User: The target is a bacterial DUF1292 domain-containing protein.

Target sequence: MENLTNQVLELKKGKKYFVLRQAAYKGITYFFVAEVTPDGEDFTNKFTFLEKIDKDGKFIVKEVKNPEILQVLAKNIKLD

Starting minibinder: MDEISYAAFLRLLRLLYSGDDDDDNGNDAYFVLRISRSRRRRRRLIRKARRNYDNIRNFMSKLAKILDEFFEEIRKERRRSRRKREERQ

Modelled complex:
């Protein structure tokens, strides 16, 4: 396994996320991320959480919408 | 507070995550095309992120508070439903 903290994930439409933290909950990997500008140089100050989905060896992420999971992540992820 | 339904709560969360809906129209999952190979950009972003940690902690605190309030309203509704079952004795 790899810890992707401080890495930049590049998605479609030039969307980029910087991984602020990585966490595991009930066997699922989550990322707390900050949106990066398309040029890769700055933050937009939009934040979200992503769930890692392993499907057929592909690296897929999905925005977390479940409020129980969001509560756990928001309370347990620490910065510093 | 019953004015915020679960659907309305989910709409509020979408506003916190995104200002538009184009990525949510029927597709909730995204392929990661790659992880950036630029070590210089990564180091600069790390430094900028650390300078911004107070704002990021503030976001996390506000989100946790909103979620605590949401679940407290759910607990109140569960207590109301339990009282109704007890009245049927």
């Amino acid at each position: 396994m790899e810890n992707l903290t401080n890495q930049v994930l590049e998605l479609k439409k030039g969307k980029k996320y910087f991984v602020l933290r990585q966490a595991a909950y009930k066997g699922i990997t989550y990322f707390f991320v900050a949106e990066v500008t398309p040029d890769g140089e700055d933050f937009t100050n939009k934040f979200t959480f992503l769930e890692k989905i392993d499907k057929d060896g592909k690296f897929i992420v999905k925005e977390v919408k479940n409020p129980e999971i969001l509560q756990v992540l928001a309370k347990n992820i620490k910065l510093d | 507070m019953d004015e915020i339904s679960y659907a309305a709560f989910l709409r509020l969360l979408r506003l916190l995550y995104s200002g538009d809906d184009d990525d949510d129209n029927g597709n909730d999952a995204y392929f990661v095309l790659r992880i950036s190979r630029s070590r210089r950009r990564r180091r600069r972003l790390i430094r900028k992120a650390r300078r911004n940690y107070d704002n990021i902690r503030n976001f996390m605190s506000k989100l946790a508070k909103i979620l605590d309030e949401f679940f407290e309203e759910i607990r109140k509704e569960r207590r109301r439903s339990r009282r109704k079952r007890e009245e049927r004795q």

Structures and effects on binding all come from computation here, with nothing measured by experiment.

The first trial is M60L. Binder M60, in helix 2, packs against target F32, F49, A74 and I77. True or false: the variant is predicted to bind less tightly than the starting design.

Reply: False; it is predicted to bind more tightly. Leucine touches the same residues, so the contacts don't explain the gain, though a less flexible side chain may suit this hydrophobic patch. M60L becomes the parent sequence.

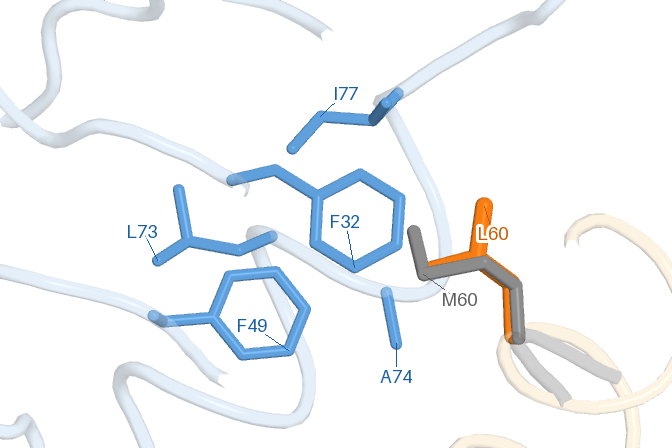
M60L beside target F32, F49, A74 and I77, with the old side chain gray, the new one orange and target residues blue. Each close-up shows one of several predicted models, with close polar atoms joined by dashes; the description keeps to bonds found in a majority of the models.

User: Binder R57, in helix 2, packs on target L79 and hydrogen-bonds to its backbone. What does R57E do to the modelled strength of the complex?

Reply: Nothing notable. E57 keeps both interactions, suggesting that charge matters little here. The parent sequence stays.

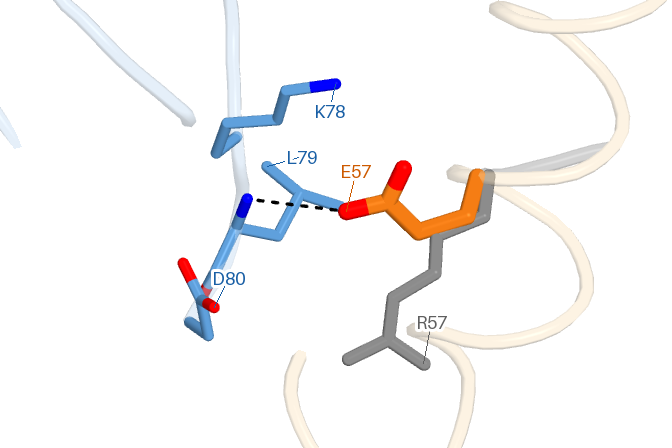
R57E with target K78, L79 and D80.

User: Next is F31V+A49R+N52A+N55A. Binder F31, in strand 1, packs on target K58 and I60. In helix 2, A49 touches target F43, N52 hydrogen-bonds to target N45, and N55 has no steady partner. What's the predicted verdict?

Reply: Favorable: stronger binding. R49 hydrogen-bonds to target N6 and packs on L20 and F43, despite the like charge of target R21 nearby. A55 settles against target N45 and F47, while V31 and A52 only graze the surface. The added helix packing may help, but no single mutation can take the credit. All four join M60L in the parent sequence.

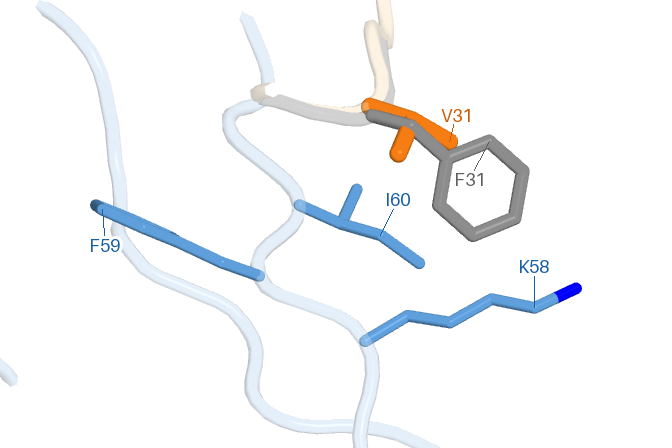
F31V with target K58, F59 and I60.

User: Binder D68, in helix 2, has no lasting target contact in this parent sequence. Does D68T compromise recognition?

Reply: No, predicted recognition is unaffected. Threonine finds no partner either, which probably explains the tolerance. It is not kept.

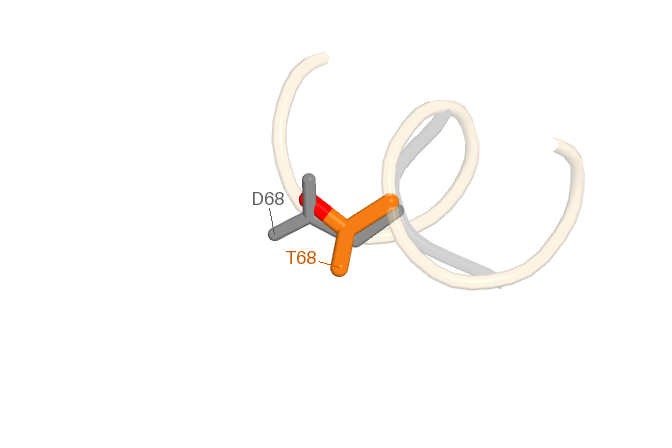
D68T, with no target residue close enough to draw.

User: Now R14Q+Y30W+S36Y+L45K. Binder R14, in helix 1, forms a salt bridge with target E63. Y30 pairs with the backbone of target V61, packs on L11 and V61, and hydrogen-bonds to E63. Loop residue S36 lies on target V8 and E10, and L45, in helix 2, on F18, V36, D42 and F43. True or false: predicted binding changes very little.

Reply: False; it deteriorates sharply. Q14 and K45 lose their hold on the target. W30 keeps the backbone pairing but loses the bond to target E63, while Y36 adds a hydrogen bond to target E10. Placing lysine at a largely hydrophobic patch is a plausible cause, though not an isolated one. The set is dropped.

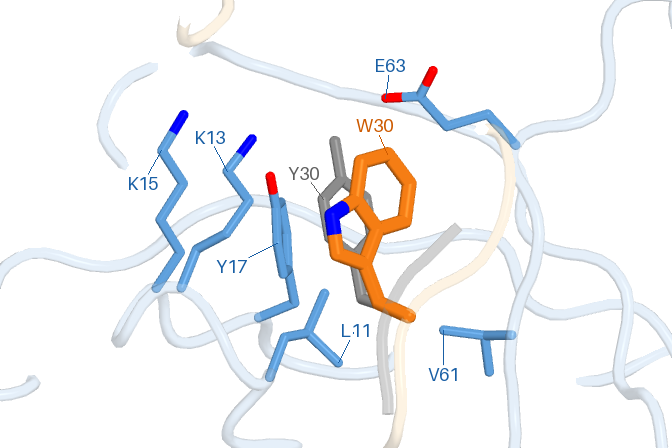
Y30W with target L11, K13, V61 and E63.

User: Take Y6F+S18Q+N27R+L45W. In binder helix 1, Y6 rests on target P67 and S18 brushes K46. Loop residue N27 has no steady contact, and L45 sits at the target's F18 and F43 patch. Does this make the binder stick better?

Reply: No, predicted binding is much worse, so the parent sequence stays. F6, Q18 and R27 make no stable contact. W45 touches more of the target, adding V8, G40 and E41, yet binder F9, L10 and L13 lose contacts at target P67 and K65. The bulky ring may shift the binder, although the other mutations could be responsible.

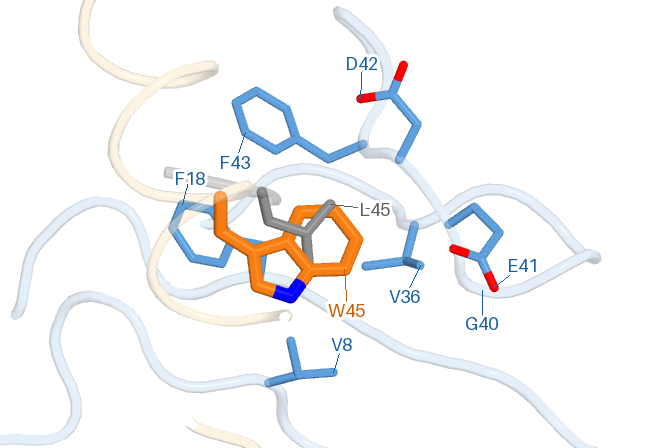
L45W with target V8, F18, V36 and F43.

User: Binder D23 is a loop residue without a steady target partner. True or false: D23P is expected to bind less tightly than the parent sequence.

Reply: False; predicted binding is roughly equal. Proline also stays clear of the target, and the loop apparently accommodates its rigidity. It is not carried forward.

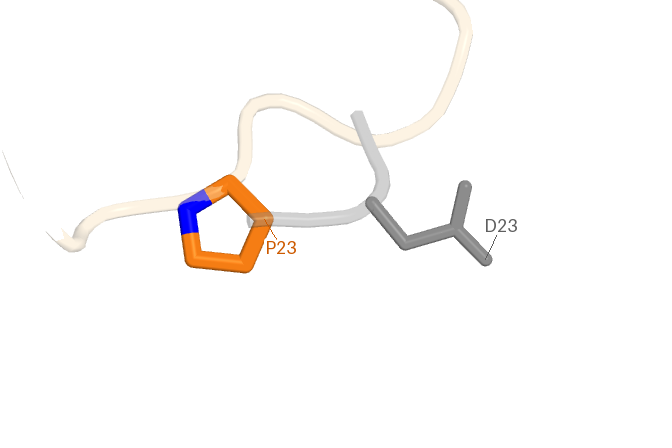
D23P, with the old binder laid onto the new pose and no target residue near enough to draw.

User: Consider Y17E+I35Q+R41L+L45K. Binder Y17, in helix 1, packs on target T48 and E63 and hydrogen-bonds to the V64 backbone. I35, in strand 2, packs on target L4, Q7 and F59. In helix 2, R41 forms a salt bridge with target E10, and L45 covers F18 and F43. What happens to the strength of the complex?

Reply: It is predicted to weaken greatly, and no reliable binding arrangement emerges, so new contacts cannot be described. Making packing residues polar while removing a salt bridge probably undermines several anchors at once. None of these is kept.

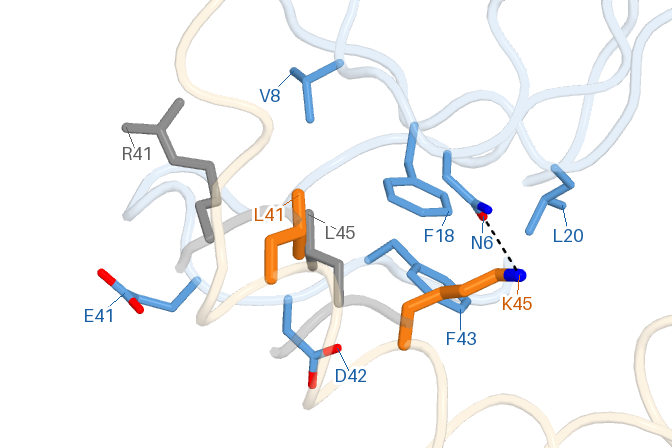
L45K and R41L with target V8, F18, E41 and F43.

User: Next comes Y30M+L33M+Y53K+A55S. Binder Y30 lies on target L11 and V61 and bonds to E63. L33, in strand 2, pairs with the target E10 backbone and packs on L11 and K12. In helix 2, Y53 grazes target L79, and A55 packs on N45 and F47. What's the computed verdict?

Reply: Unfavorable: weaker binding. M33 preserves the old contacts and K53 remains marginal. M30 keeps its packing but loses the hydrogen bond to target E63, and S55 barely reaches target N45 and F47. Either loss could contribute. The parent sequence stands.

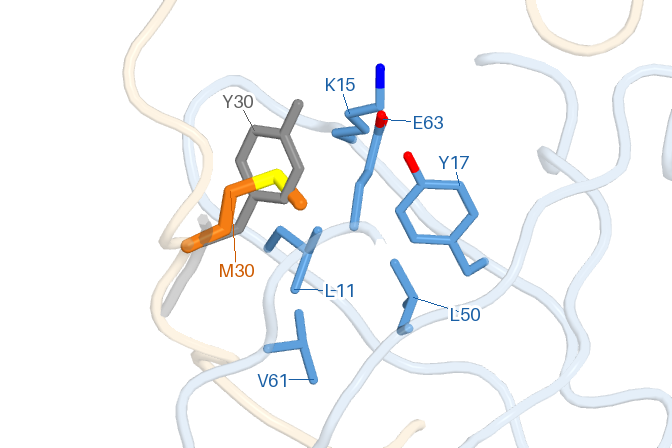
Y30M with target L11, V61 and E63.

User: R44T+I56L+R57F+F71E falls entirely in binder helix 2. R44 forms a salt bridge with target E41, I56 packs on L20, F32, F47 and L79, R57 now only brushes L79, and F71 packs on P67, E68 and Q71. Does this compromise recognition?

Reply: Yes, predicted recognition suffers badly. T44 touches target E41 without a salt bridge, L56 trades target L79 for I77, and F57 also meets I77. E71 loses the ring's packing and may be repelled by target E68. That is a reasonable suspect, but the effects cannot be separated, and the set is discarded.

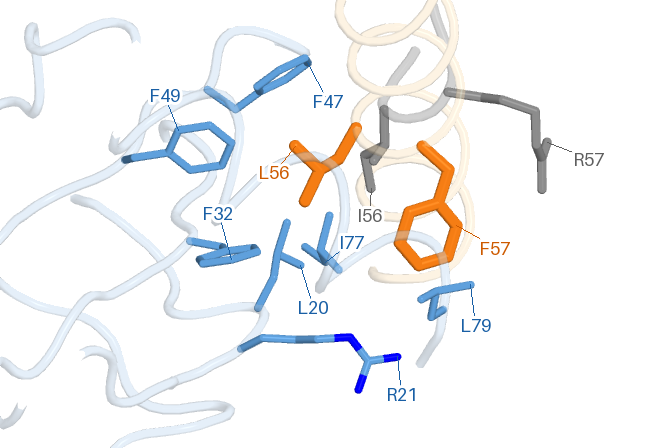
I56L and R57F with target L20, F32, F47, I77 and L79.

User: Binder V32, between the strands, packs on target L9, L11, F59 and V61 and hydrogen-bonds to the target F59 backbone. True or false: V32E changes predicted binding very little.

Reply: False; it deteriorates. E32 only skims the target and loses the backbone bond, and binder D28 loses contacts with target E63 and K65. A carboxylate is probably too costly to bury among these hydrophobic side chains. Valine stays.

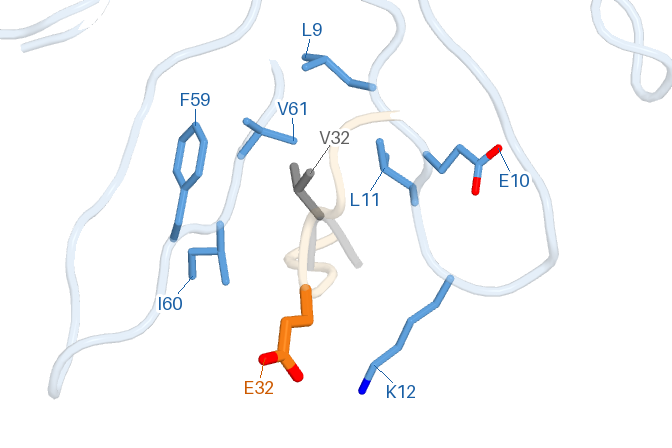
V32E with target L9, L11, F59 and V61.

User: Binder L33 packs on target L11 and K12 and pairs with the E10 backbone. Does L33D make the binder stick better?

Reply: No, predicted binding stays roughly where it is. D33 retains the backbone bond and exchanges packing for a salt bridge with target K12. This position seems exposed enough to accept a charge. The parent sequence is unchanged.

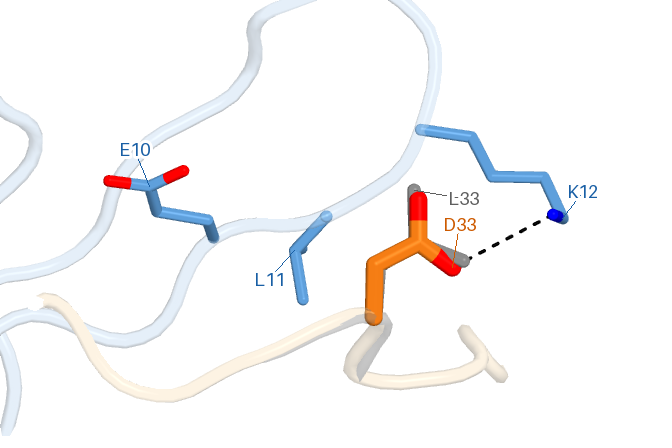
L33D with target E10, L11 and K12.

User: Binder L10, in helix 1, packs against target K65. True or false: L10K is predicted to bind less tightly than the parent sequence.

Reply: True. The new lysine makes no steady contact, and binder Y30 loses its bond to target E63. Leucine probably rests on the hydrocarbon stem of target K65, whereas another lysine brings repulsion. Leucine is retained.

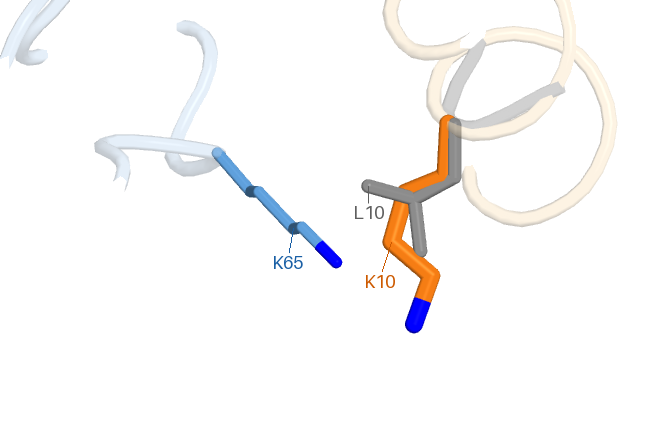
L10K with target K65.

User: Binder Y17 packs on target T48 and E63 and bonds to the V64 backbone. What does Y17P do to the modelled complex?

Reply: It weakens it greatly. P17 touches target F47 and T48 but loses the hydrogen bond, and binder Y6, L10 and L13 lose contacts too. Proline likely distorts helix 1 as well as removing the ring, so the cost may go beyond tyrosine's own interactions. It is dropped.

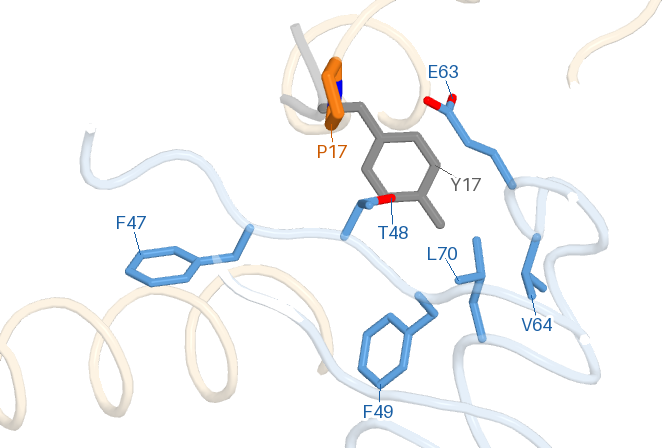
Y17P with target F47, T48, E63 and V64.

User: Now L16M+R37K+L45Q+Y53T. Binder L16 in helix 1, R37 in a loop and Y53 in helix 2 only graze target F47, E2 and L79, respectively. L45 packs on target F18, V36, D42 and F43. What's the predicted verdict?

Reply: Unfavorable: much weaker binding. M16 and K37 have no steady contacts, T53 stays marginal, and Q45 keeps only target F18 and F43. Lysine, tryptophan and glutamine at binder position 45 all accompany large losses, suggesting a need for a medium-sized hydrophobic residue, though each comes with other mutations. The parent sequence holds.

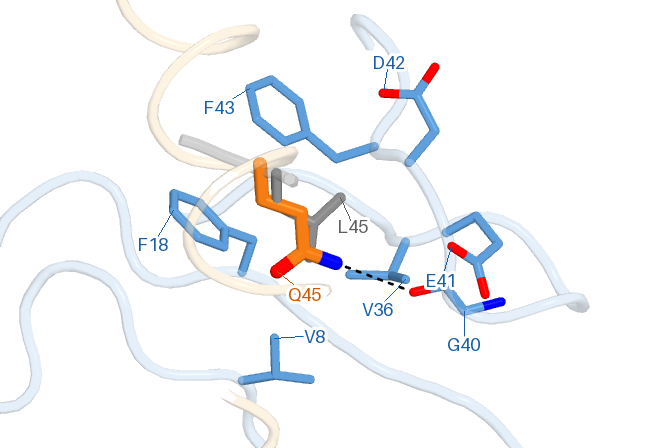
L45Q with target F18, V36, D42 and F43.

User: Back to binder L33, which lies on target L11 and K12 and bonds to the E10 backbone. Does L33S compromise recognition?

Reply: No, computed recognition is about the same. Serine gives up the packing but keeps the backbone bond. Together with L33D, this suggests that the main chain matters more here than the side chain. It is not adopted.

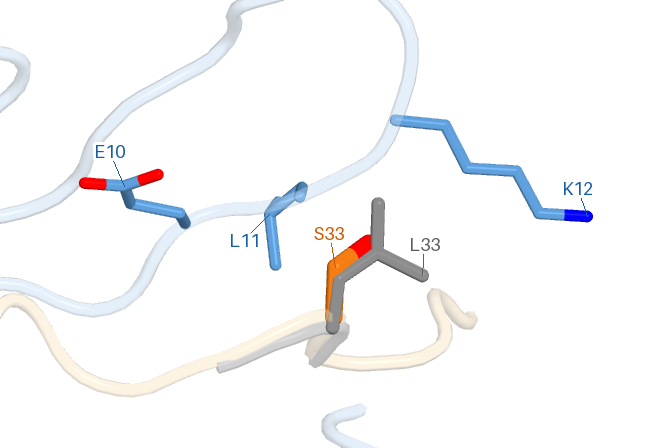
L33S with target E10, L11 and K12.

User: Take L13V+L16F+A52G+F70W. In binder helix 1, L13 packs on target K65 and L70, and L16 brushes F47. In helix 2, A52 grazes target F43, N45 and F47, and F70 packs on P67. True or false: predicted binding changes very little.

Reply: False; it deteriorates greatly. None of the new residues holds a steady contact. Valine may be too short, tryptophan too large, or glycine too flexible for the helix, and this trial cannot distinguish them. The set is not kept.

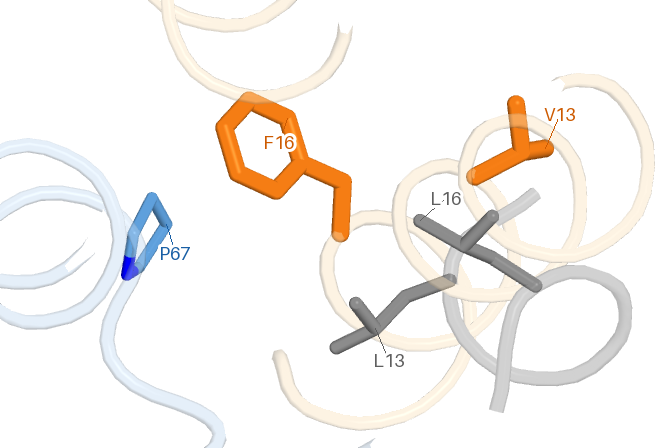
L13V and L16F near target P67, with the old binder laid onto the new pose.

User: Binder F59, in helix 2, packs on target F32, F47 and F49. Does F59R make the binder stick better?

Reply: No, predicted binding is far worse. R59 hydrogen-bonds to the target N45 backbone and still touches F47, but loses F32 and F49. A polar bond apparently cannot replace a ring nested in this aromatic cluster. Phenylalanine stays.

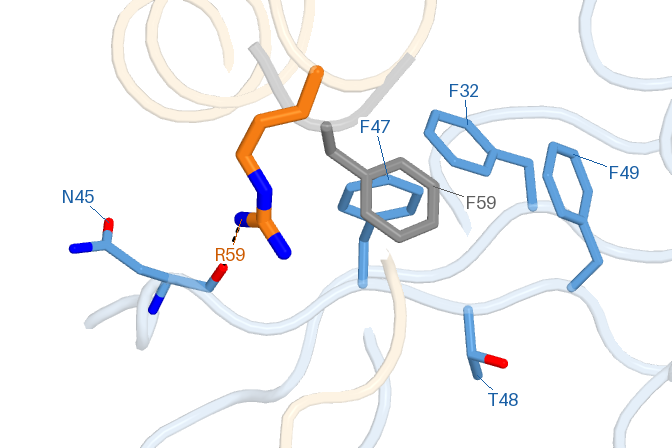
F59R with target F32, N45, F47 and F49.

User: Which design comes out best, and what does this target want from a binder?

Reply: The best is F31V+A49R+N52A+N55A+M60L, which has a confidently modelled interface and is predicted to bind better than the starting design.

Final sequence: MDEISYAAFLRLLRLLYSGDDDDDNGNDAYVVLRISRSRRRRRRLIRKRRRAYDAIRNFLSKLAKILDEFFEEIRKERRRSRRKREERQ

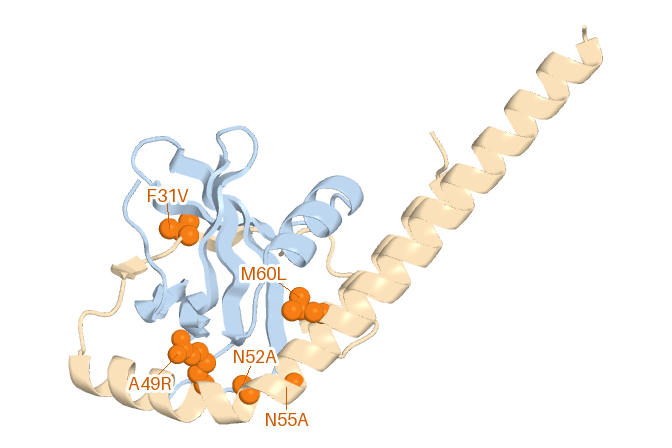
The whole final complex, with the target pale blue, the binder pale orange and side chains that differ from the start as orange spheres.

The predictions favor hydrophobic packing supported by backbone pairing. Single mutations give the clearest guidance: binder F59 against target F32, F47 and F49, leucine at position 60 beside it, V32 against target L9, L11, F59 and V61, and L10 and Y17 along target E63 to K65.

Combined mutations give less certain support for binder L45 at target F18 and F43, Y30 bonding to target E63, and L13, F70 and F71 around target P67 and L70. Binder V31, R49, A52 and A55 are favored as a group.

Binder positions 23, 33, 57 and 68 tolerate the single substitutions tried, with no predicted gain. The predictions favor keeping the backbone bonds to target V8, E10, F59 and V61, and avoiding charges at hydrophobic anchors, lysine facing target K65, and proline at position 17 in helix 1.